Our target is a single-stranded DNA-binding protein from Bacteroidota.

Here is its sequence: MEVNSRKKKNMKTNHVLLIGYVGKELEIKETENSCKRVSIRMATHYLQKNEIGEKKFNTVWHDIVAWNEKAEYAERSFVKGSKIMVDGSIEYRKYLDRSGHTRYIVQIKAHSLINLDR

And here is the minibinder we start from: GVEIRMRAEFDPEIGELRAVITFRDLNNGKTYELDVFLNAYMRGSSLKDIDSLILDRQLMGDEESMSDEVLEEVEETHRRIREDVIELVLQ

Predicted structure:
């Protein structure tokens, strides 16, 4: 029965589109299988109202991961301070730290990247 | 078929749009909800003045049992929202 073959690529349900700024130098790694991975630390800014109705300026940091051709584009196109747009999906990862506590990290896997400074 | 409904609220003081899009599978009555959060920080009144933006879309419901027809509508809605925001930014 081929019912499972008709279940197309699962659509990621936690899609994110971001515009903001690269916050530090890119971290670049290459695996044994010639897969290239780039990590981008990206800042976005927004206004939020507090309980009294006062506006507060907030900065949110995002960890972006790009692979292969997207990683190559980022490597040649992005520097600290670049204004960029990222379309991706949120990935949750957990691990056990040295103290035995479960830790959660959130990363955004980039599906599309654009340098908005150019 | 699929029944699609949308509600949206916009707060212009902080550039925040929240929308809820509901998909109802008319064959089995199951429902799915796409929560859309958009926040755009702008320096001026022009759309070209967007300094930073967050567009977050989260789907709620049993994705594993989603029919192909509902999946197609959700994917089209996601694509249209993305394309509209990108067009707005890049013009």
């Amino acid at each position: 029965m081929e019912v499972n073959s008709r279940k197309k690529k699962n659509m990621k349900t936690n899609h994110v589109l971001l515009i903001g700024y690269v916050g530090k130098e890119l971290e670049i790694k290459e695996t044994e299988n010639s897969c290239k991975r780039v990590s981008i630390r990206m800042a976005t800014h927004y206004l939020q109202k507090n309980e009294i109705g006062e506006k507060k300026f907030n900065t949110v940091w995002h960890d972006i991961v790009a692979w292969n051709e997207k990683a190559e584009y980022a490597e040649r196109s992005f520097v600290k301070g670049s204004k960029i747009m990222v379309d991706g999906s949120i990935e949750y990862r957990k691990y056990l730290d040295r103290s035995g506590h479960t830790r959660y990290i959130v990363q955004i896997k980039a599906h599309s990247l654009i340098n908005l400074d150019r | 078929g699929v029944e699609i409904r949308m509600r949206a609220e916009f707060d212009p003081e902080i550039g925040e749009l929240r929308a809820v899009i509901t998909f109802r599978d008319l064959n089995n009555g199951k429902t799915y909800e796409l929560d859309v959060f958009l926040n755009a920080y702008m320096r001026g009144s022009s759309l070209k003045d967007i300094d930073s933006l967050i567009l977050d879309r989260q789907l709620m419901g049993d994705e594993e049992s989603m029919s192909d027809e509902v999946l197609e509508e959700v994917e089209e809605t996601h694509r249209r929202i993305r394309e509209d925001v990108i067009e707005l930014v890049l013009q």

Every structure and every change in binding we discuss is a computer prediction, with nothing measured at the bench.

## Trial 1: L55D

We begin with L55D, in the binder's fourth strand. Leu55 makes a backbone hydrogen bond with the target's Leu17 and also rests against that residue. This mutation is expected to hurt badly. The binder no longer settles into a reliable pose, probably because a charged carboxylate is costly to bury beside a hydrocarbon side chain. The starting design remains our template, the best design so far, on which each trial builds.

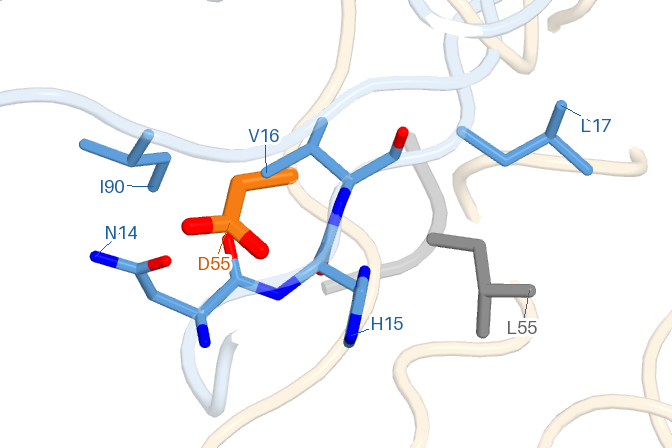
L55D laid onto the template's pose, with the old side chain gray, the new one orange, and target residues Asn14 to Leu17 and Ile90 blue. These views use one predicted model apiece and draw its polar contacts as dashes; some don't hold up in repeat predictions, and the text doesn't count them.

## Trial 2: L55Y

With L55Y, the leucine beside the target's Leu17 becomes an aromatic ring carrying a hydroxyl. Predicted binding stays about the same. Tyrosine preserves both the backbone bond and the packing, and the binder's Arg57 now leans on the target's His15. There seems to be room for a ring, but no reward for it, so we keep leucine.

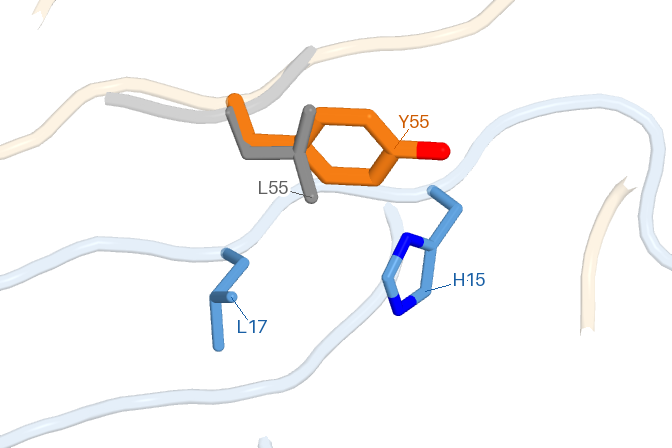
L55Y beside target residues His15 and Leu17.

## Trial 3: L55F

Now take L55F, which offers the target's Leu17 a plain ring in place of leucine. This is expected to make little difference. Phenylalanine holds the same contacts, while the binder's Asp56 picks up target Val16 and its Arg82 stops packing against target Asp87. Apparently the hydroxyl matters little either way. The template stands.

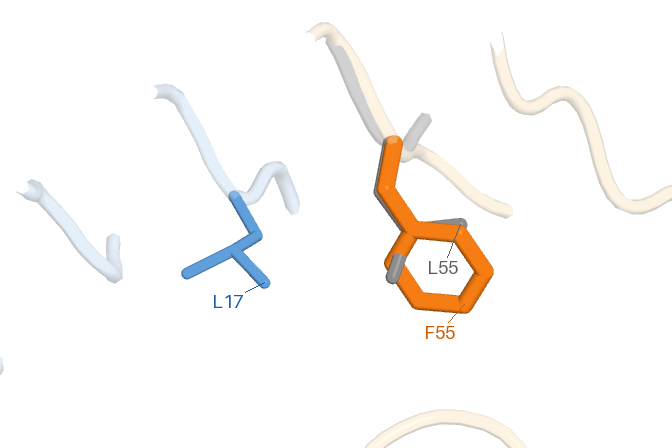
L55F next to the target's Leu17.

## Trial 4: D51L

At the start of the same strand, the binder's Asp51 lies against the target's Tyr21 and hydrogen-bonds to it. D51L substitutes a nonpolar side chain of similar shape. We expect it to hurt a great deal, and no dependable binding arrangement emerges. Leucine's side chain cannot accept a hydrogen bond, which suggests that this polar link helps position the strand. Aspartate stays.

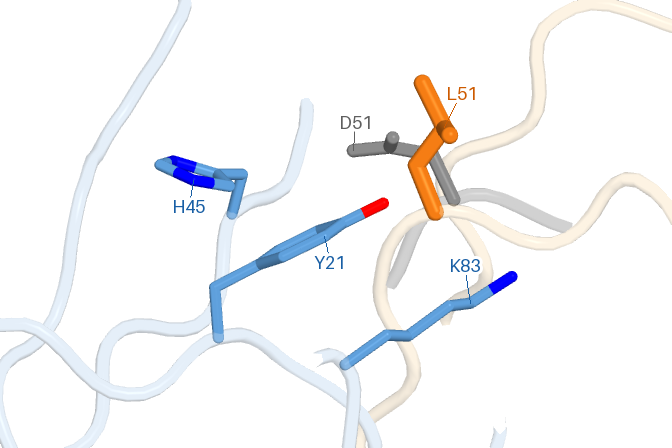
D51L with target residues Tyr21, His45 and Lys83.

## Trial 5: S52L

Next door, S52L replaces a binder serine that touches the target's Thr44 and hydrogen-bonds to the backbone of its His45. This too is expected to hurt severely, leaving the binder's placement uncertain. Leucine removes the hydroxyl and adds bulk in what may be a tight spot. Either could be responsible, and we keep serine.

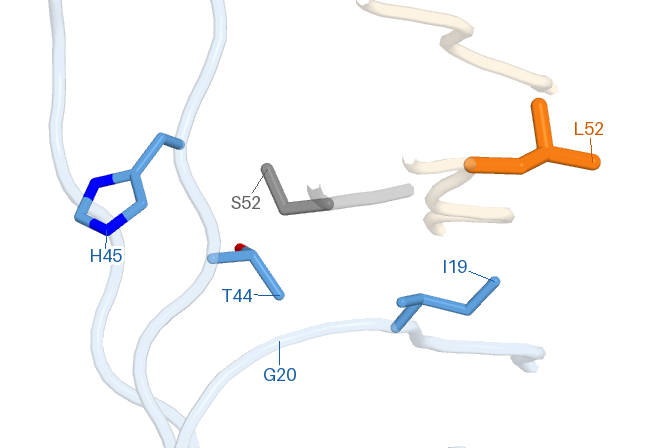
S52L laid onto the template's pose, near target residues Ile19, Gly20, Thr44 and His45.

## Trial 6: R82L

Let's move to the binder's helix, where Arg82 forms a salt bridge with the target's Asp87. R82L makes that side chain shorter and neutral. The mutation is expected to help. Leu82 settles against the target's His15 and Leu17, and the binder's Arg57 also comes to rest on His15. A salt bridge exposed to water is often worth little, so close packing may be the better bargain here. We carry R82L forward.

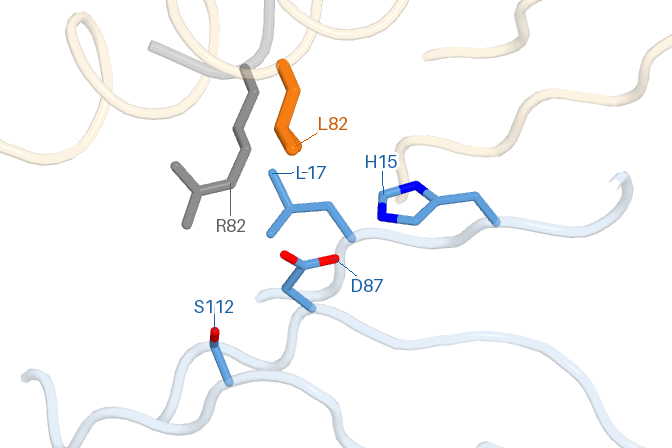
R82L among target residues His15, Leu17, Asp87 and Ser112.

## Trial 7: R57I

Back on the fourth strand, the binder's Arg57 pairs its backbone with the target's His15 and lies against it. What does R57I do? It is expected to help, and it joins the template.

Ile57 keeps only the backbone bond. Nearby, binder Leu59 gains backbone pairing and packing with target Thr13, and binder His78 hydrogen-bonds to target His15, although the helix gives up contacts with target Leu17 and Met85. Isoleucine branches close to the backbone and favors strands, so it may steady the longer pairing.

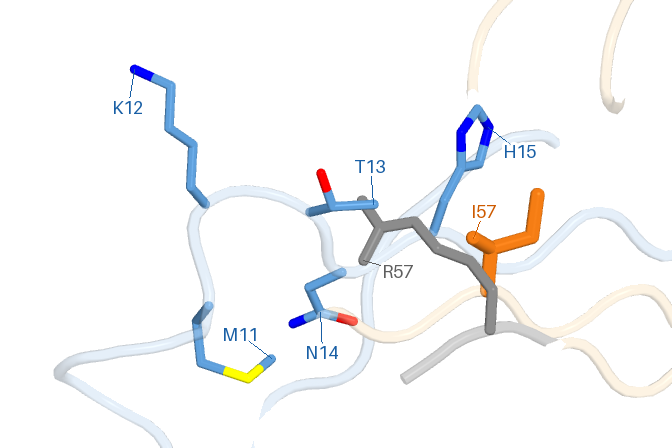
R57I alongside the target stretch from Met11 to His15.

## Trial 8: L53F

The binder's Leu53 nestles against the target's Leu17 and Ile19, sharing backbone hydrogen bonding with the latter. L53F enlarges it to a ring. The expectation is that this hurts considerably. Phenylalanine retains those contacts, and the helix even gains some, but binder Gln58 stops packing against target Asn14, and binder Leu59 loses its backbone bond to target Thr13. Perhaps the extra bulk shifts the strand and loosens its far end. We stay with leucine.

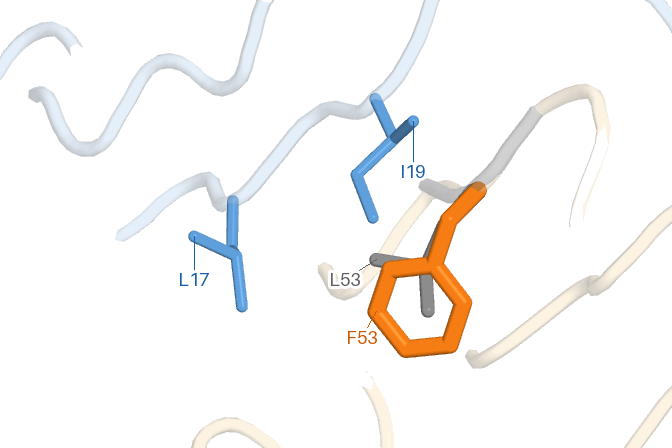
L53F with target residues Leu17 and Ile19.

## Trial 9: E63A

E63A trims a binder loop glutamate that only grazes the target's Asn10 and Lys12. It is expected neither to help nor to hurt. Alanine makes no lasting contact with the target, suggesting that the glutamate contributes little despite the nearby lysine. The template is unchanged.

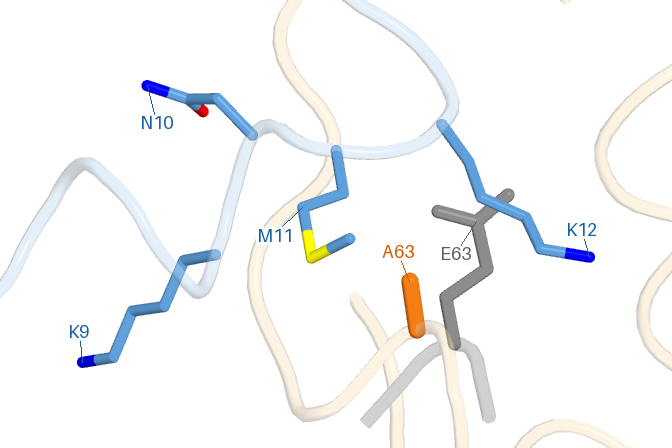
E63A near target residues Lys9 to Lys12.

## Trial 10: L82H

We return to binder position 82, where leucine now rests on the target's His15, and try L82H. Predicted binding holds level. Histidine keeps that packing and adds hydrogen bonds to target His15 and Asp87, while binder Ile86 reaches target Leu17 and Met85. The new bonds may only repay the cost of taking a polar ring out of water. A medium-sized side chain against His15 seems to be what counts, and Leu82 remains.

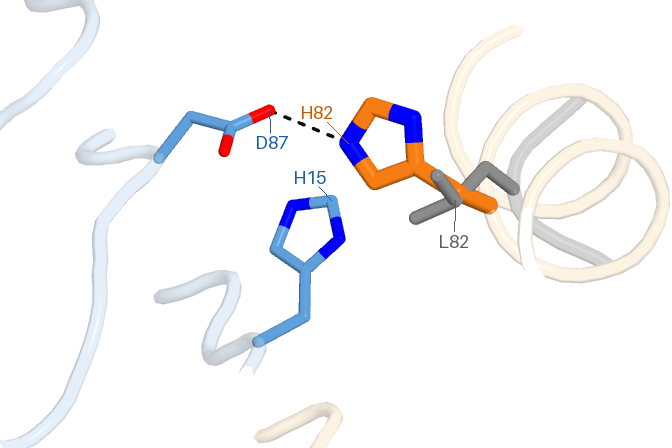
L82H beside the target's His15 and Asp87.

## Trial 11: I50S

The binder's Ile50, in the loop before the fourth strand, hydrogen-bonds through its backbone to the target's Lys83. I50S makes the side chain small and polar. This is expected to hurt substantially.

The backbone bond survives, but binder Asp51 loses its packing with target Tyr21 and its hydrogen bond to target His45. The binder's Arg43 also ends up near Lys83, positive charge against positive charge. The isoleucine plausibly holds the loop in shape, and we retain it.

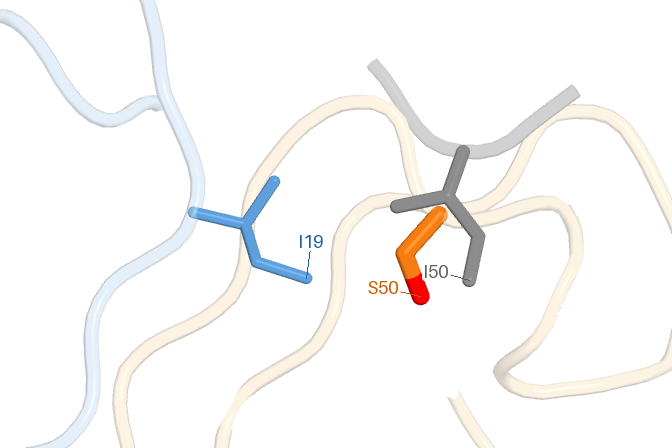
I50S with the target's Ile19.

## Trial 12: L55K

L55K puts a long, positively charged side chain where the binder's leucine meets the target's Leu17. We expect this one to hurt greatly, and the prediction finds no convincing pose. Compare what we have seen here: leucine, phenylalanine and tyrosine are tolerated, while aspartate and lysine are not. The likely problem is burying a charge of either sign. Leucine keeps its place.

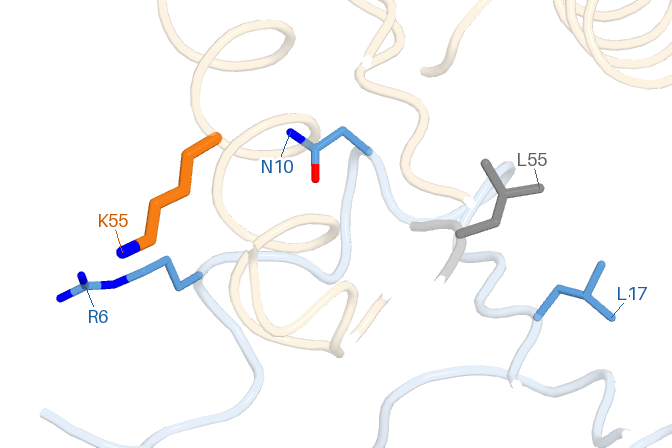
L55K laid onto the template's pose, with target residues Arg6, Asn10 and Leu17.

## Trial 13: D56T

One step along, the binder's Asp56 just brushes the target's His15, Val16 and Ile90. D56T replaces it with a neutral residue that favors strands. No real change in binding is expected. Threonine sits against Val16, but binder Gln58 and Leu59 lose their packing with target Asn14 and Thr13, respectively. Gain and loss may cancel, and we leave this mutation behind.

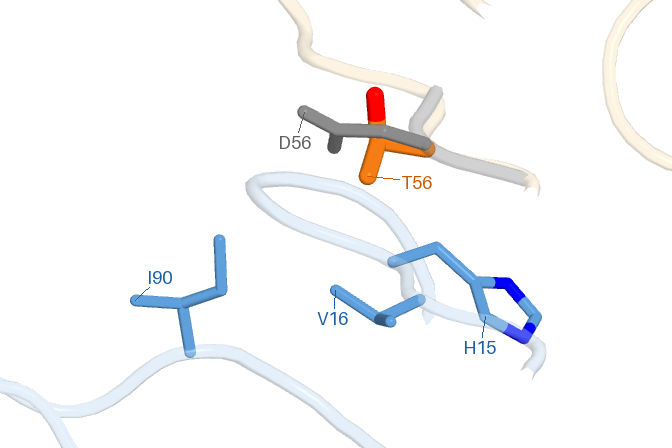
D56T near target residues His15, Val16 and Ile90.

## Trial 14: V89I

Near the end of the binder's helix, Val89 touches the target's Ile19. V89I lengthens it by a single carbon. That is expected to help. Isoleucine meets the same partner, and no new contact appears to explain the gain, though it may simply fill the space more snugly. V89I goes into the template.

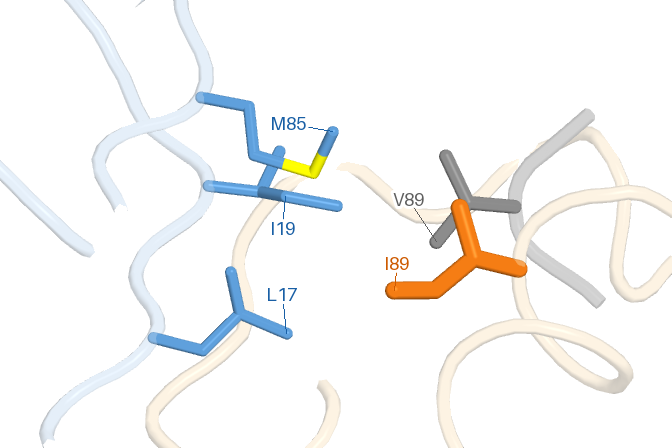
V89I with target residues Leu17, Ile19 and Met85.

## Trial 15: H78K

The binder's His78 lies against the target's Thr13 and His15 and hydrogen-bonds to the latter. H78K exchanges its ring for a flexible, charged chain. The swap is expected to hurt. Lysine bonds to the backbone of target Lys12 instead, while binder Leu34 parts from Thr13 and binder Gln58 from target Asn14. The ring probably helps hold this stretch of target in place, so histidine stays.

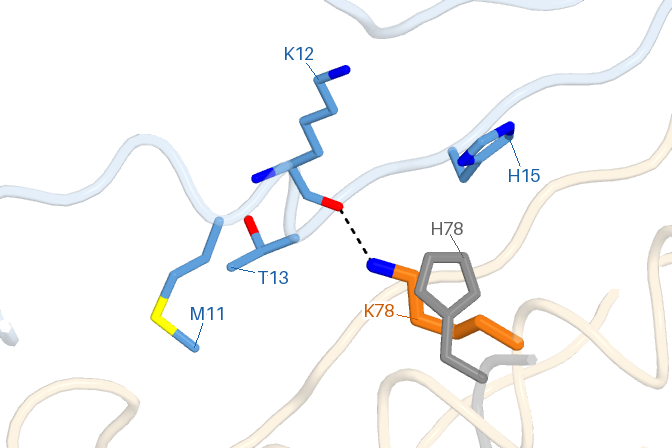
H78K beside target residues Met11, Lys12, Thr13 and His15.

## Trial 16: V85G

V85G removes the side chain of a binder helix residue that has only glancing contact with the target's Leu17. We expect it to hurt. Glycine finds no stable partner, and binder Leu59 trades its backbone pairing with target Thr13 for a bond to target Asn14. Since glycine tends to destabilize helices, the cost may lie in the binder's own fold. We keep valine.

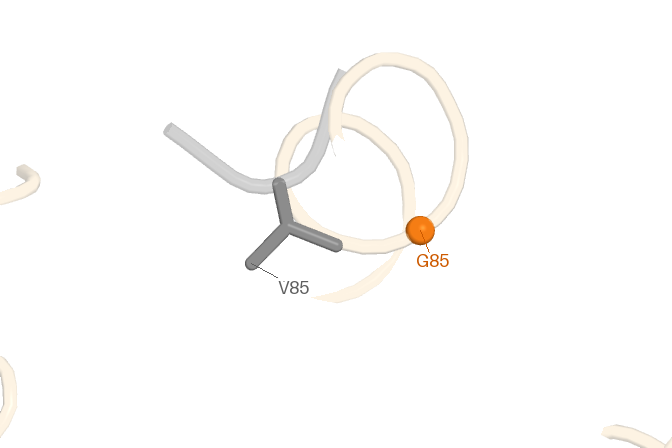
V85G, with the old binder laid onto the new pose and no target residue near enough to draw.

## Trial 17: I50L

I50L moves the branch point of the binder loop residue whose backbone bonds to the target's Lys83. Binding is expected to be much the same. That bond persists, and binder Asp51 gains packing against target His45. Set beside the serine result, this suggests that the loop needs hydrophobic bulk more than one exact shape. The template keeps isoleucine.

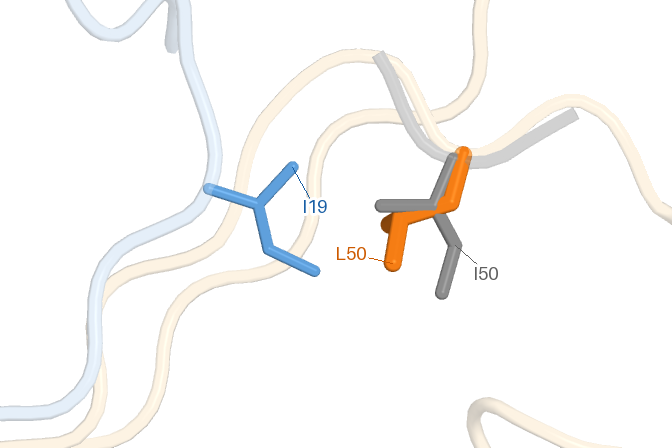
I50L with the target's Ile19.

## What this target wants

The best design carries R57I/R82L/V89I, and together these mutations are expected to help greatly relative to the start.

Here is its sequence: GVEIRMRAEFDPEIGELRAVITFRDLNNGKTYELDVFLNAYMRGSSLKDIDSLILDIQLMGDEESMSDEVLEEVEETHRRILEDVIELILQ

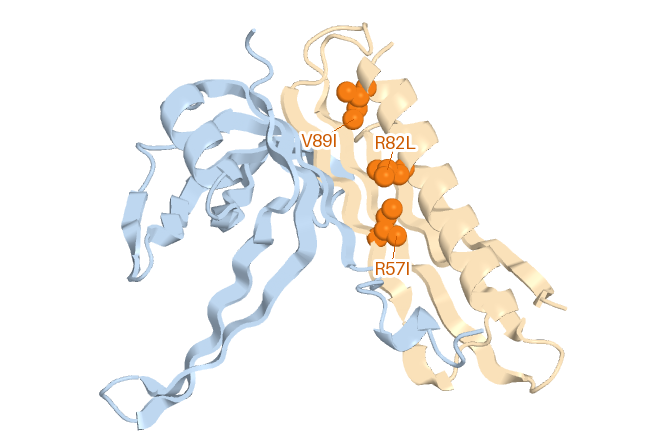
The whole final complex, with the target pale blue, the binder pale orange and the R57I/R82L/V89I side chains as orange spheres.

So what do the predictions favor? At the center is strand pairing, with the backbones of binder residues 53, 55, 57 and 59 bonding to the target's Ile19, Leu17, His15 and Thr13. Along that binder strand, they prefer leucine to phenylalanine at 53, leucine or an aromatic ring to a charge at 55, and isoleucine to arginine at 57.

Where the strand begins, they favor a bulky hydrophobic residue at binder position 50, then the short hydrogen-bonding Asp51 and Ser52, facing the target's Tyr21, Thr44 and His45. In the binder's helix, they favor His78 and either leucine or histidine at 82 against target His15, and Ile89 against target Ile19. The modelled interface also includes packing by binder Ile14, Tyr41 and Ile54, and salt bridges from binder Asp11 and Glu13 to target Lys49, though no trial tests these.

In the binder, the predictions argue against a charge at 55, leucine at 51 or 52, serine at 50, lysine at 78 and glycine at 85. Remember positions 50 and 85 in particular: a side chain that hardly meets the target can still matter, probably by supporting those that do.